Target, a bacterial AIM24 family protein (possibly a single domain of it): MASRSLGRTDGEVNYGMDQPLSPPRLLPTTETSGQAPGVGYAISGELVPILHVRLDGRVPVFFEHHVVLWKNPDLQIGIHPLRGGFKRVVAGMPIVLTETQSPGEIAFSRDGAGHLFALHLNPGMAIQVREHQYLAATGNLDYTFTRQRGIANMLVGGNGFFVDRFAATNSEGVVWLHGYGNVFEKVLAPGKQIDVEPGGWIYRDDTVEMEVQMYGLKTGMLGGTSLVFNRFTGPGRVGIQSMYLHLPTSD

Starting binder, a nanobody (VHH), numbered sequentially along the chain: QVQLQESGGGLVQPGGSLRLSCAASGRTFSILSASWFRQAPGKEREFVATALRSVDEIFYADSVQGRFTVSRDNAKNTVYLQMNSLKPEDTAVYYCAIKLITKEGTTPPYWGQGTQVTVSS

Co-folded model of the target and the binder:
Amino acid sequence: MASRSLGRTDGEVNYGMDQPLSPPRLLPTTETSGQAPGVGYAISGELVPILHVRLDGRVPVFFEHHVVLWKNPDLQIGIHPLRGGFKRVVAGMPIVLTETQSPGEIAFSRDGAGHLFALHLNPGMAIQVREHQYLAATGNLDYTFTRQRGIANMLVGGNGFFVDRFAATNSEGVVWLHGYGNVFEKVLAPGKQIDVEPGGWIYRDDTVEMEVQMYGLKTGMLGGTSLVFNRFTGPGRVGIQSMYLHLPTSD
Amino acid sequence: QVQLQESGGGLVQPGGSLRLSCAASGRTFSILSASWFRQAPGKEREFVATALRSVDEIFYADSVQGRFTVSRDNAKNTVYLQMNSLKPEDTAVYYCAIKLITKEGTTPPYWGQGTQVTVSS
Repeated sequence: MASRSLGRTDGEVNYGMDQPLSPPRLLPTTETSGQAPGVGYAISGELVPILHVRLDGRVPVFFEHHVVLWKNPDLQIGIHPLRGGFKRVVAGMPIVLTETQSPGEIAFSRDGAGHLFALHLNPGMAIQVREHQYLAATGNLDYTFTRQRGIANMLVGGNGFFVDRFAATNSEGVVWLHGYGNVFEKVLAPGKQIDVEPGGWIYRDDTVEMEVQMYGLKTGMLGGTSLVFNRFTGPGRVGIQSMYLHLPTSD
Repeated sequence: QVQLQESGGGLVQPGGSLRLSCAASGRTFSILSASWFRQAPGKEREFVATALRSVDEIFYADSVQGRFTVSRDNAKNTVYLQMNSLKPEDTAVYYCAIKLITKEGTTPPYWGQGTQVTVSS
């Protein structure tokens, strides 16, 4: 089992191999609260935690559909089409944006056991998040619903798989994510790679490329024996979840 | 639009040190990555070091590990390359490359004009 230690290495340990073993590292949960301009937050609970957000109204928070657990009755929410959506706009179906429109308190949760965590994005940081892994983000971040690159993104009848991209171009913001089970992070040096089960990644830095790797004999059993991995190439971070929800890659 | 100003190159004896600077200027920008490359006469451009905004670790090519150090001044949008224990094999034109983020992606690298480093007795 790869996690014989407590999920923390005190340093590289050489087990007699030519190269040190460098597994993804368990993300520390050192803070259960934090702040960004106009926003305070706290994460509480075990197994299926809750993200609590307090807004003073200066910056809205936008969030994924169907993740709101509770809110102040007076807190206003808006739902409107996300302009500039790539494939959805071309197909005549808008991608919607759901956001807060007033000060108040709002709480979010997800539909499975795991961890909620915050990624603070300072100017110059950008991440891509696996579909359905983000909960909420501060409205001063640049959000796009972007197309994944690679051949696997083209296998679904002309629609590539999409990711949520968050970028801090001017000011600091926060993205709150969910990871099923425990959350780990691998930092890849330039040109270094890791293969991850398609349902096992959560986020990656903008500098990390992703492509599909297919393994197995396609001639033997159609669709039943293929083994698929997502190959990530550094430099940058890849977030990984230890309990993954397997979703059909074609649908 | 971004402009890069490289400085600090020159002639130095083996074992000596130089500090290269790469200052970025122009419109408001957000640096995603800052990298150093070098090209010796008759050779392909090779990676030297890179610093990412999102990762505290700085990555170095094996040939310079332990001798070169990258540092950043984010307030001044400047990246430095401290080169110690220089060898004749380090003789090259050194290039700074910076990538920025945008609202919808990252830019192609912006390249500096290069600064010559010559290590000879």

The site spans strands and loops of the target. The nanobody's CDR2 lies against a largely nonpolar patch formed by target residues Val187 to Pro190 and Pro235, and also reaches Pro123 to Met125, Asp205 and Arg237. CDR3 meets Ala126, Asp142, Ala168 and Thr169, and forms backbone hydrogen bonds with Arg165. CDR1 touches Thr169 and Thr207. All structures and changes in binding described here are predictions, not measurements. Each trial edits the nanobody and is compared with the parent sequence, the best design up to that point.

Trial 1, p.Phe59Leu, ranks far worse. In the parent sequence, this CDR2 phenylalanine rests on the target's Val187, Leu188, Ala189, Pro190 and Pro235. With leucine, the nanobody has no reliable predicted placement. Leucine is still hydrophobic, but it is smaller and branched, so the patch may need the broad, flat face of a ring.

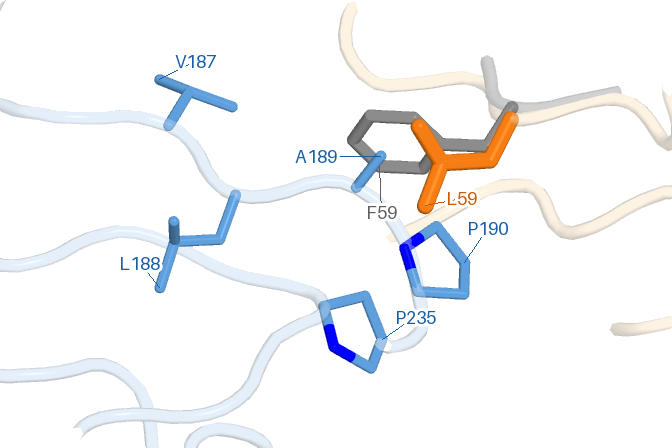
p.Phe59Leu laid onto the parent's pose by target Val187 to Pro190 and Pro235, with the old side chain gray, the new one orange and target residues blue. Throughout, dashed lines are the polar contacts of just the one model drawn; the discussion ignores those that don't recur across predictions.

In trial 2, p.Phe59Asp also ranks far worse. The ring that covers the nonpolar patch gives way to a short carboxylate, and the modelled complex becomes uncertain. Besides giving up packing area, the edit would probably force a charge to shed water against side chains that cannot pair with it.

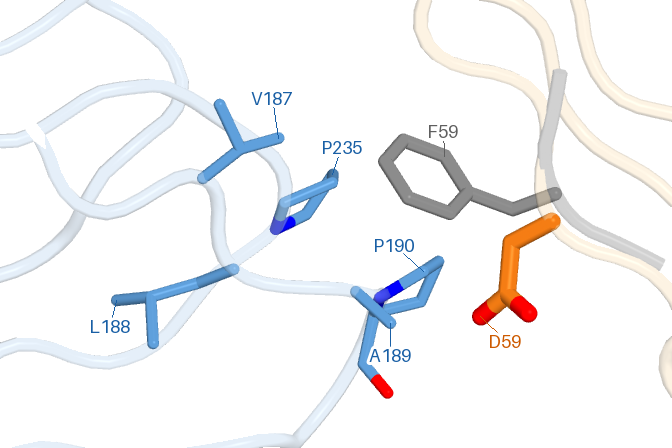
p.Phe59Asp laid onto the parent's pose, with target Val187 to Pro190 and Pro235.

Trial 3 makes p.Thr50Gln, which ranks far below the parent sequence. Thr50 in CDR2 only grazes the target's Pro190, yet the glutamine variant cannot be placed with confidence. So faint a contact does not explain the drop, although a longer polar side chain might crowd its neighbours or disturb the loop.

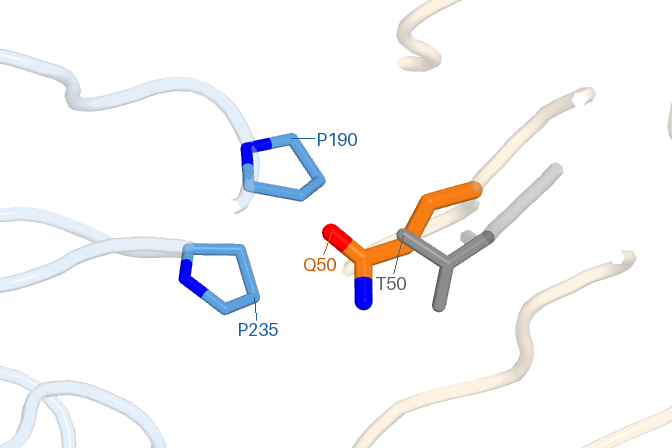
p.Thr50Gln near target Pro190 and Pro235.

With p.Thr106Glu, trial 4 ranks far worse. Thr106 in CDR3 brushes the target's Arg165 and Asp206, and the glutamate variant yields no dependable pose. A carboxylate could in principle pair with the arginine, but repulsion from the aspartate, or a change in the shape of CDR3, may matter more.

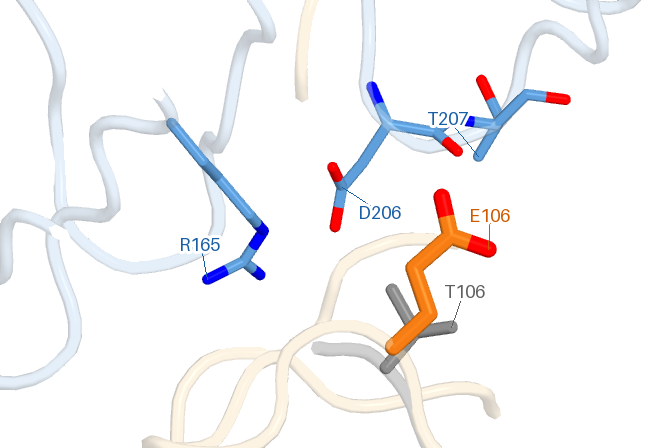
p.Thr106Glu laid onto the parent's pose, with target Arg165, Asp206 and Thr207.

Trial 5, p.Glu57Ser, ranks about the same, and the parent sequence is kept. Glu57 in CDR2 makes only glancing contact with the target's Val187, and serine makes no lasting contact at all. Neither the length nor the charge of the glutamate seems to add much to predicted binding.

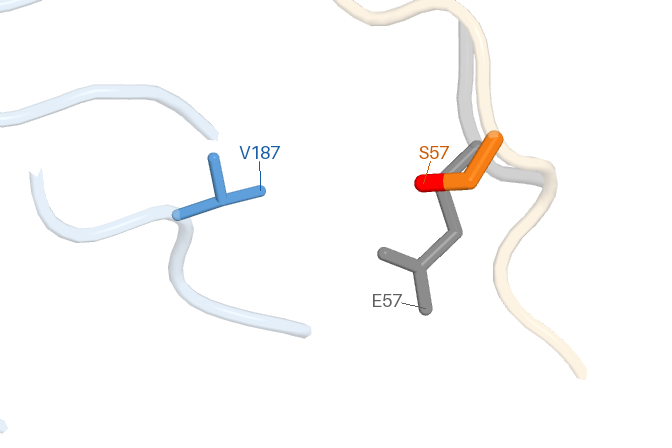
p.Glu57Ser beside target Val187.

The edit in trial 6, p.Leu52Lys, ranks far worse. Leu52 in CDR2 sits against the target's Pro235, whereas the lysine variant has no trustworthy binding geometry. A proline ring offers a hydrocarbon surface and nothing to balance a positive charge, so a compact nonpolar side chain plausibly suits it better.

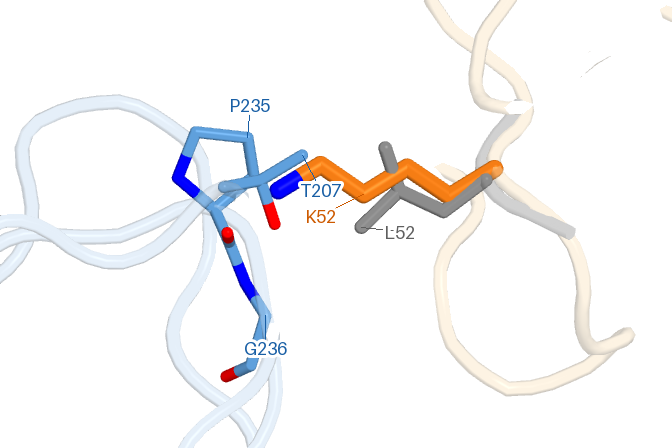
p.Leu52Lys laid onto the parent's pose, with target Thr207, Pro235 and Gly236.

Trial 7 introduces p.Ser54Arg and ranks far worse. The serine, in CDR2, hydrogen bonds to the target's Asp205. Arginine might be expected to form a salt bridge there, but no convincing complex emerges. It may be too long for a spot that a short hydroxyl group reaches, and the target's Arg237 is a nearby like charge.

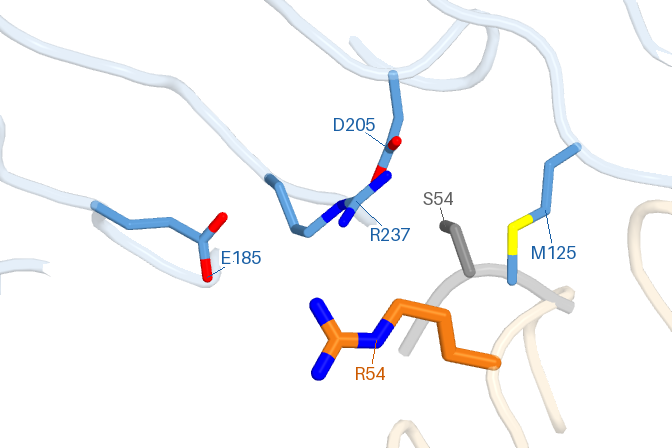
p.Ser54Arg laid onto the parent's pose, with target Met125, Glu185, Asp205 and Arg237.

In trial 8, p.Leu52Phe ranks far worse than the parent sequence. Leucine's contact with the target's Pro235 gives way to an unresolved pose, even though the side chain stays nonpolar. Taken with the lysine result, this suggests that position 52 is sensitive to size and shape, since both replacements reach farther than leucine.

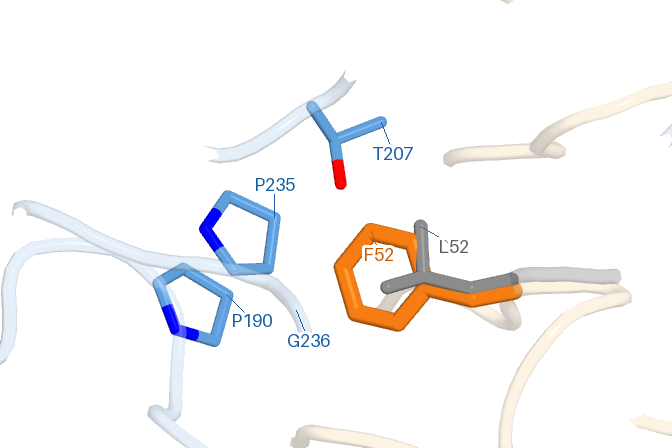
p.Leu52Phe laid onto the parent's pose, with target Pro190, Thr207, Pro235 and Gly236.

Trial 9, p.Thr102Ser, ranks better and becomes the parent sequence. This CDR3 residue makes a backbone hydrogen bond with the target's Arg165 both before and after the edit. The differences lie elsewhere: the nanobody's Lys103 gains contact with target Thr169, while its Phe59 loses contact with target Pro235. Removing threonine's methyl branch may let CDR3 settle more comfortably while keeping that bond.

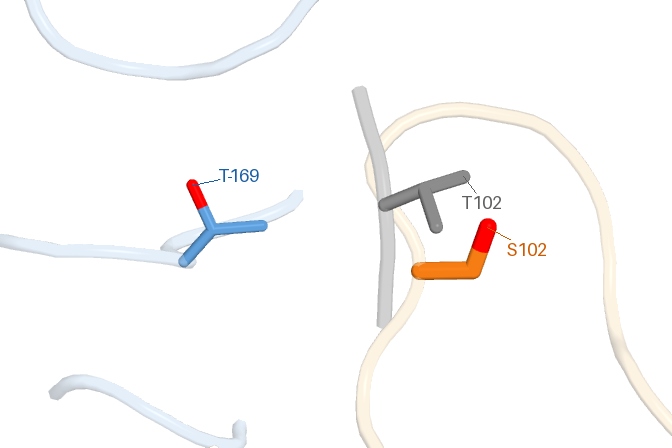
p.Thr102Ser near target Thr169.

On this new background, p.Arg53Ile in trial 10 ranks far worse. Arg53 in CDR2 hydrogen bonds to the backbone of the target's Pro123 and lies along Gly124 and Met125. Isoleucine keeps only the Gly124 contact. CDR3 is affected too, as Lys103 leaves target Thr169 and Gly105 loses its backbone hydrogen bond to target Arg165. A bulky branch close to the main chain may shift how the loops sit.

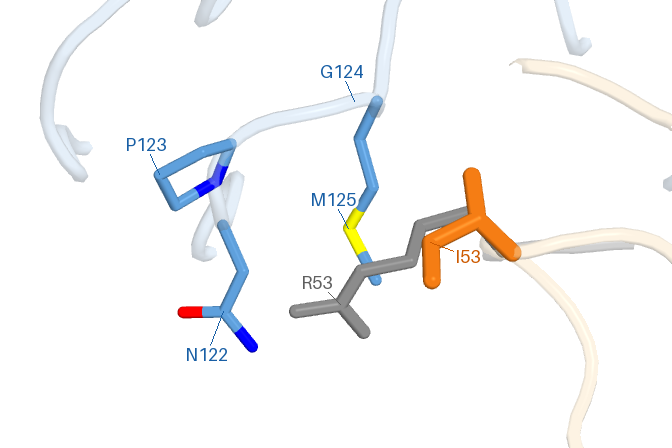
p.Arg53Ile beside target Asn122, Pro123, Gly124 and Met125.

Trial 11 tests p.Phe59Tyr, and it ranks far worse. In the current parent sequence, Phe59 covers the target's Leu188, Ala189 and Pro190. Adding a single hydroxyl leaves the nanobody's position in doubt, perhaps because the group lacks room or a hydrogen-bonding partner. With leucine and aspartate also ranking far worse, the patch appears to favor an unsubstituted aromatic ring.

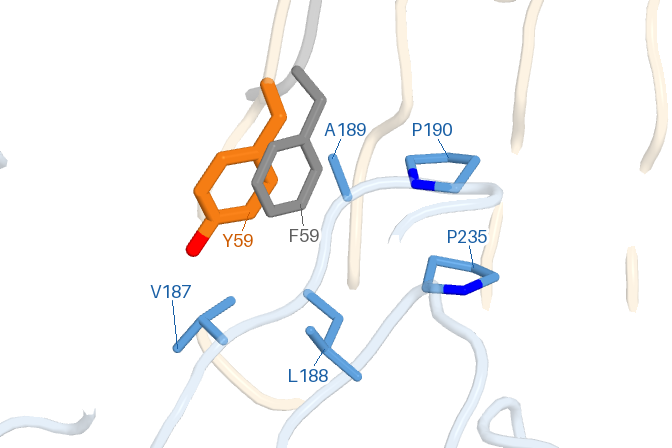
p.Phe59Tyr against target Val187 to Pro190 and Pro235.

For p.Arg53Lys, trial 12, the ranking is again far worse. Lysine keeps the positive charge, but the model offers no secure arrangement to replace arginine's contacts with the target's Pro123, Gly124 and Met125. Charge alone is evidently not what makes arginine acceptable here.

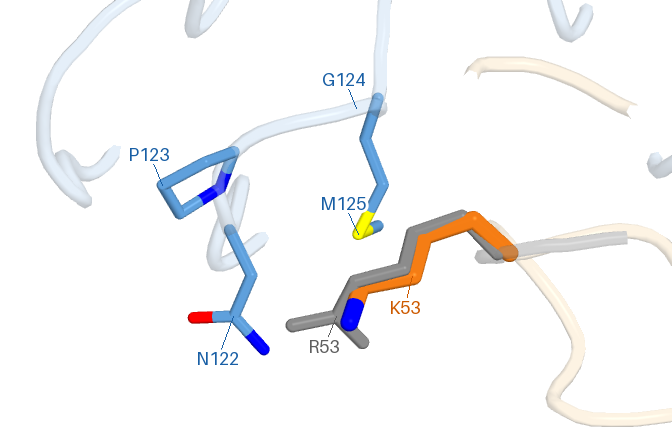
p.Arg53Lys beside target Asn122, Pro123, Gly124 and Met125.

Trial 13, p.Arg53Ser, ranks better and is carried forward alongside p.Thr102Ser. Serine touches only the target's Gly124, giving up the Pro123 hydrogen bond and the Met125 contact. Meanwhile the nanobody's Phe59 regains target Pro235, and its Thr50 loses target Pro190. Isoleucine keeps the same Gly124 contact and ranks far worse, so that contact cannot explain the gain. One reading is that bulk here is a burden, which arginine partly offsets with its hydrogen bond, isoleucine and lysine do not, and serine avoids.

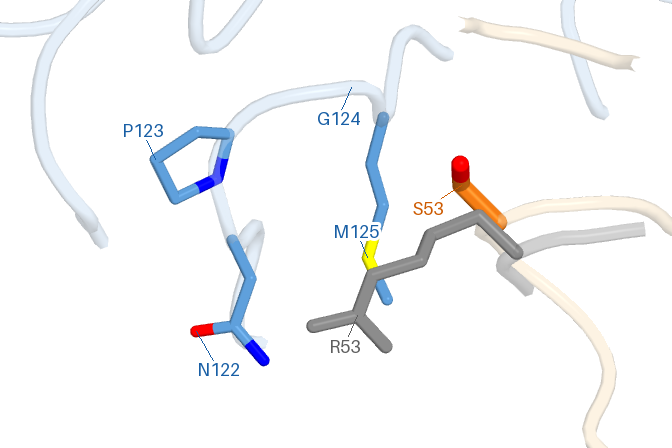
p.Arg53Ser beside target Asn122, Pro123, Gly124 and Met125.

In trial 14, p.Ile101Gly ranks far worse. Ile101 in CDR3 nestles among the target's Gly124, Met125, Ala126, Ala167, Ala168 and Thr169, whereas glycine only skims Arg165. The pose shifts: the nanobody's Ser30 loses target Pro123 and Thr169, its Leu32 moves from target Thr207 to Met125, and its Thr50 returns to target Pro190. Isoleucine probably acts as a hydrophobic anchor on this surface of mostly small residues, and glycine may also loosen the loop.

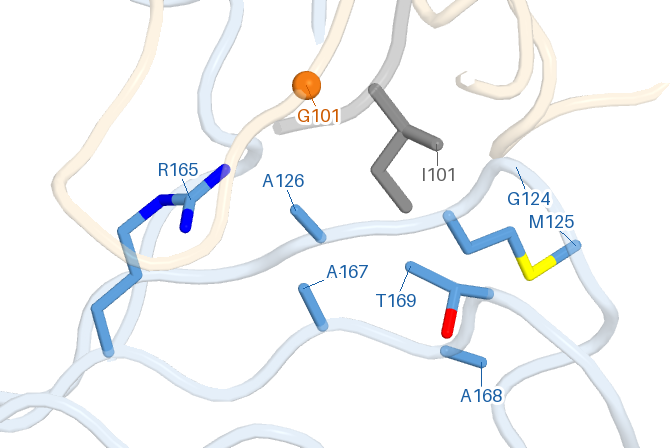
p.Ile101Gly with target Gly124 to Ala126, Arg165 and Ala167 to Thr169.

Trial 15 brings p.Ser30Ile, which ranks better and joins the parent sequence. Ser30 in CDR1 touches the target's Pro123 and hydrogen bonds to the backbone of Thr169. Isoleucine gives up that bond and keeps the proline contact. A larger nonpolar face against the proline ring may be worth more than a hydrogen bond for which water can compete.

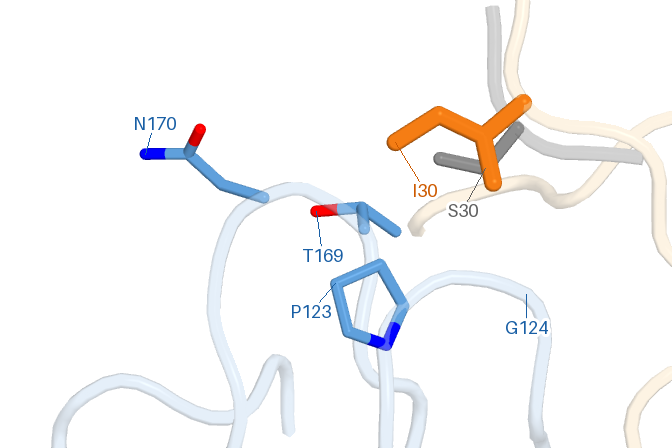
p.Ser30Ile near target Pro123, Gly124, Thr169 and Asn170.

The edit p.Ser54Asp, in trial 16, ranks far worse. It replaces the hydroxyl that bonds to the target's Asp205 with a carboxylate, and no well-defined pose results. Aspartate is fairly short, but it normally cannot donate a hydrogen bond, and the two negative charges probably repel.

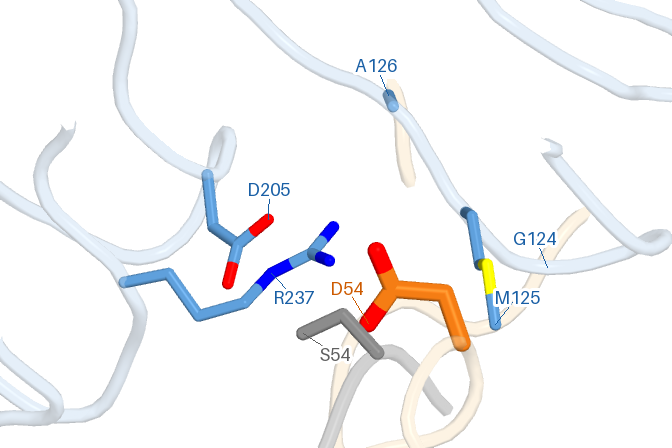
p.Ser54Asp laid onto the parent's pose, with target Gly124 to Ala126, Asp205 and Arg237.

Trial 17, p.Ser54Gln, ranks worse, a milder drop than with arginine or aspartate. Glutamine lies against the target's Met125 and Asp205 but does not reproduce serine's hydrogen bond. A neutral side chain seems easier to accommodate than either charge, while serine's short reach appears to be what places a donor next to Asp205.

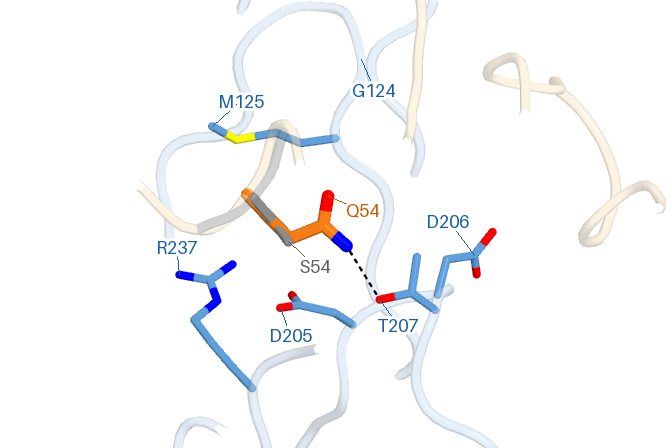
p.Ser54Gln with target Gly124, Met125, Asp205 to Thr207 and Arg237.

The best design overall carries p.Ser30Ile/p.Arg53Ser/p.Thr102Ser. It ranks far better than the starting nanobody, and its interface is predicted with confidence.

Final sequence: QVQLQESGGGLVQPGGSLRLSCAASGRTFIILSASWFRQAPGKEREFVATALSSVDEIFYADSVQGRFTVSRDNAKNTVYLQMNSLKPEDTAVYYCAIKLISKEGTTPPYWGQGTQVTVSS

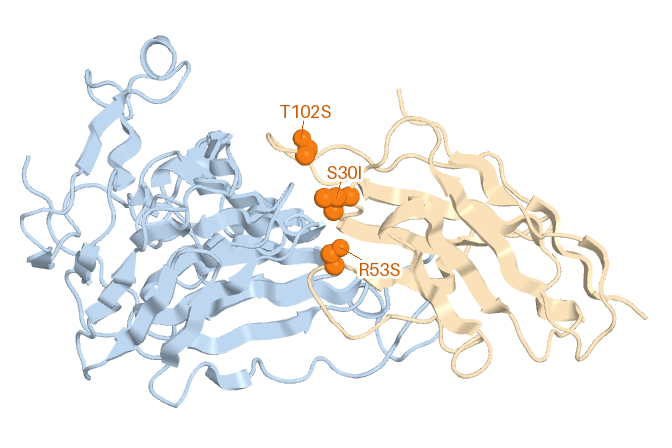
The whole final complex, with the target pale blue, the nanobody pale orange and the side chains that differ from the start shown as orange spheres.

Against this target, the predictions favor well-fitted nonpolar side chains at three binder positions: phenylalanine at 59 over target Val187 to Pro190 and Pro235, leucine at 52 against Pro235, and isoleucine at 101 among Gly124 to Ala126, Ala167 and Thr169. Isoleucine is also preferred to serine at binder position 30, beside target Pro123. The polar contacts to preserve are the hydrogen bond from binder Ser54 to target Asp205 and the backbone hydrogen bonds that binder residues 102, 103 and 105 make with target Arg165. Small serines are favored at binder positions 53 and 102, while 57 accepts either glutamate or serine. The binder's Leu32, Phe47 and Val55 add packing, and its Asp62 sits near the like charge of target Asp18, but these positions are untested.

The predictions argue against shrinking the binder's residues 59 and 101, adding a hydroxyl or a charge at 59, and using longer side chains at 50, 52 and 54. They also disfavor an acid at 54 or 106, near the target's Asp205 and Asp206, and isoleucine or lysine at 53. Even swaps that look conservative can rank far worse here, so the modelled interface seems to depend on exact shape as much as on chemical class.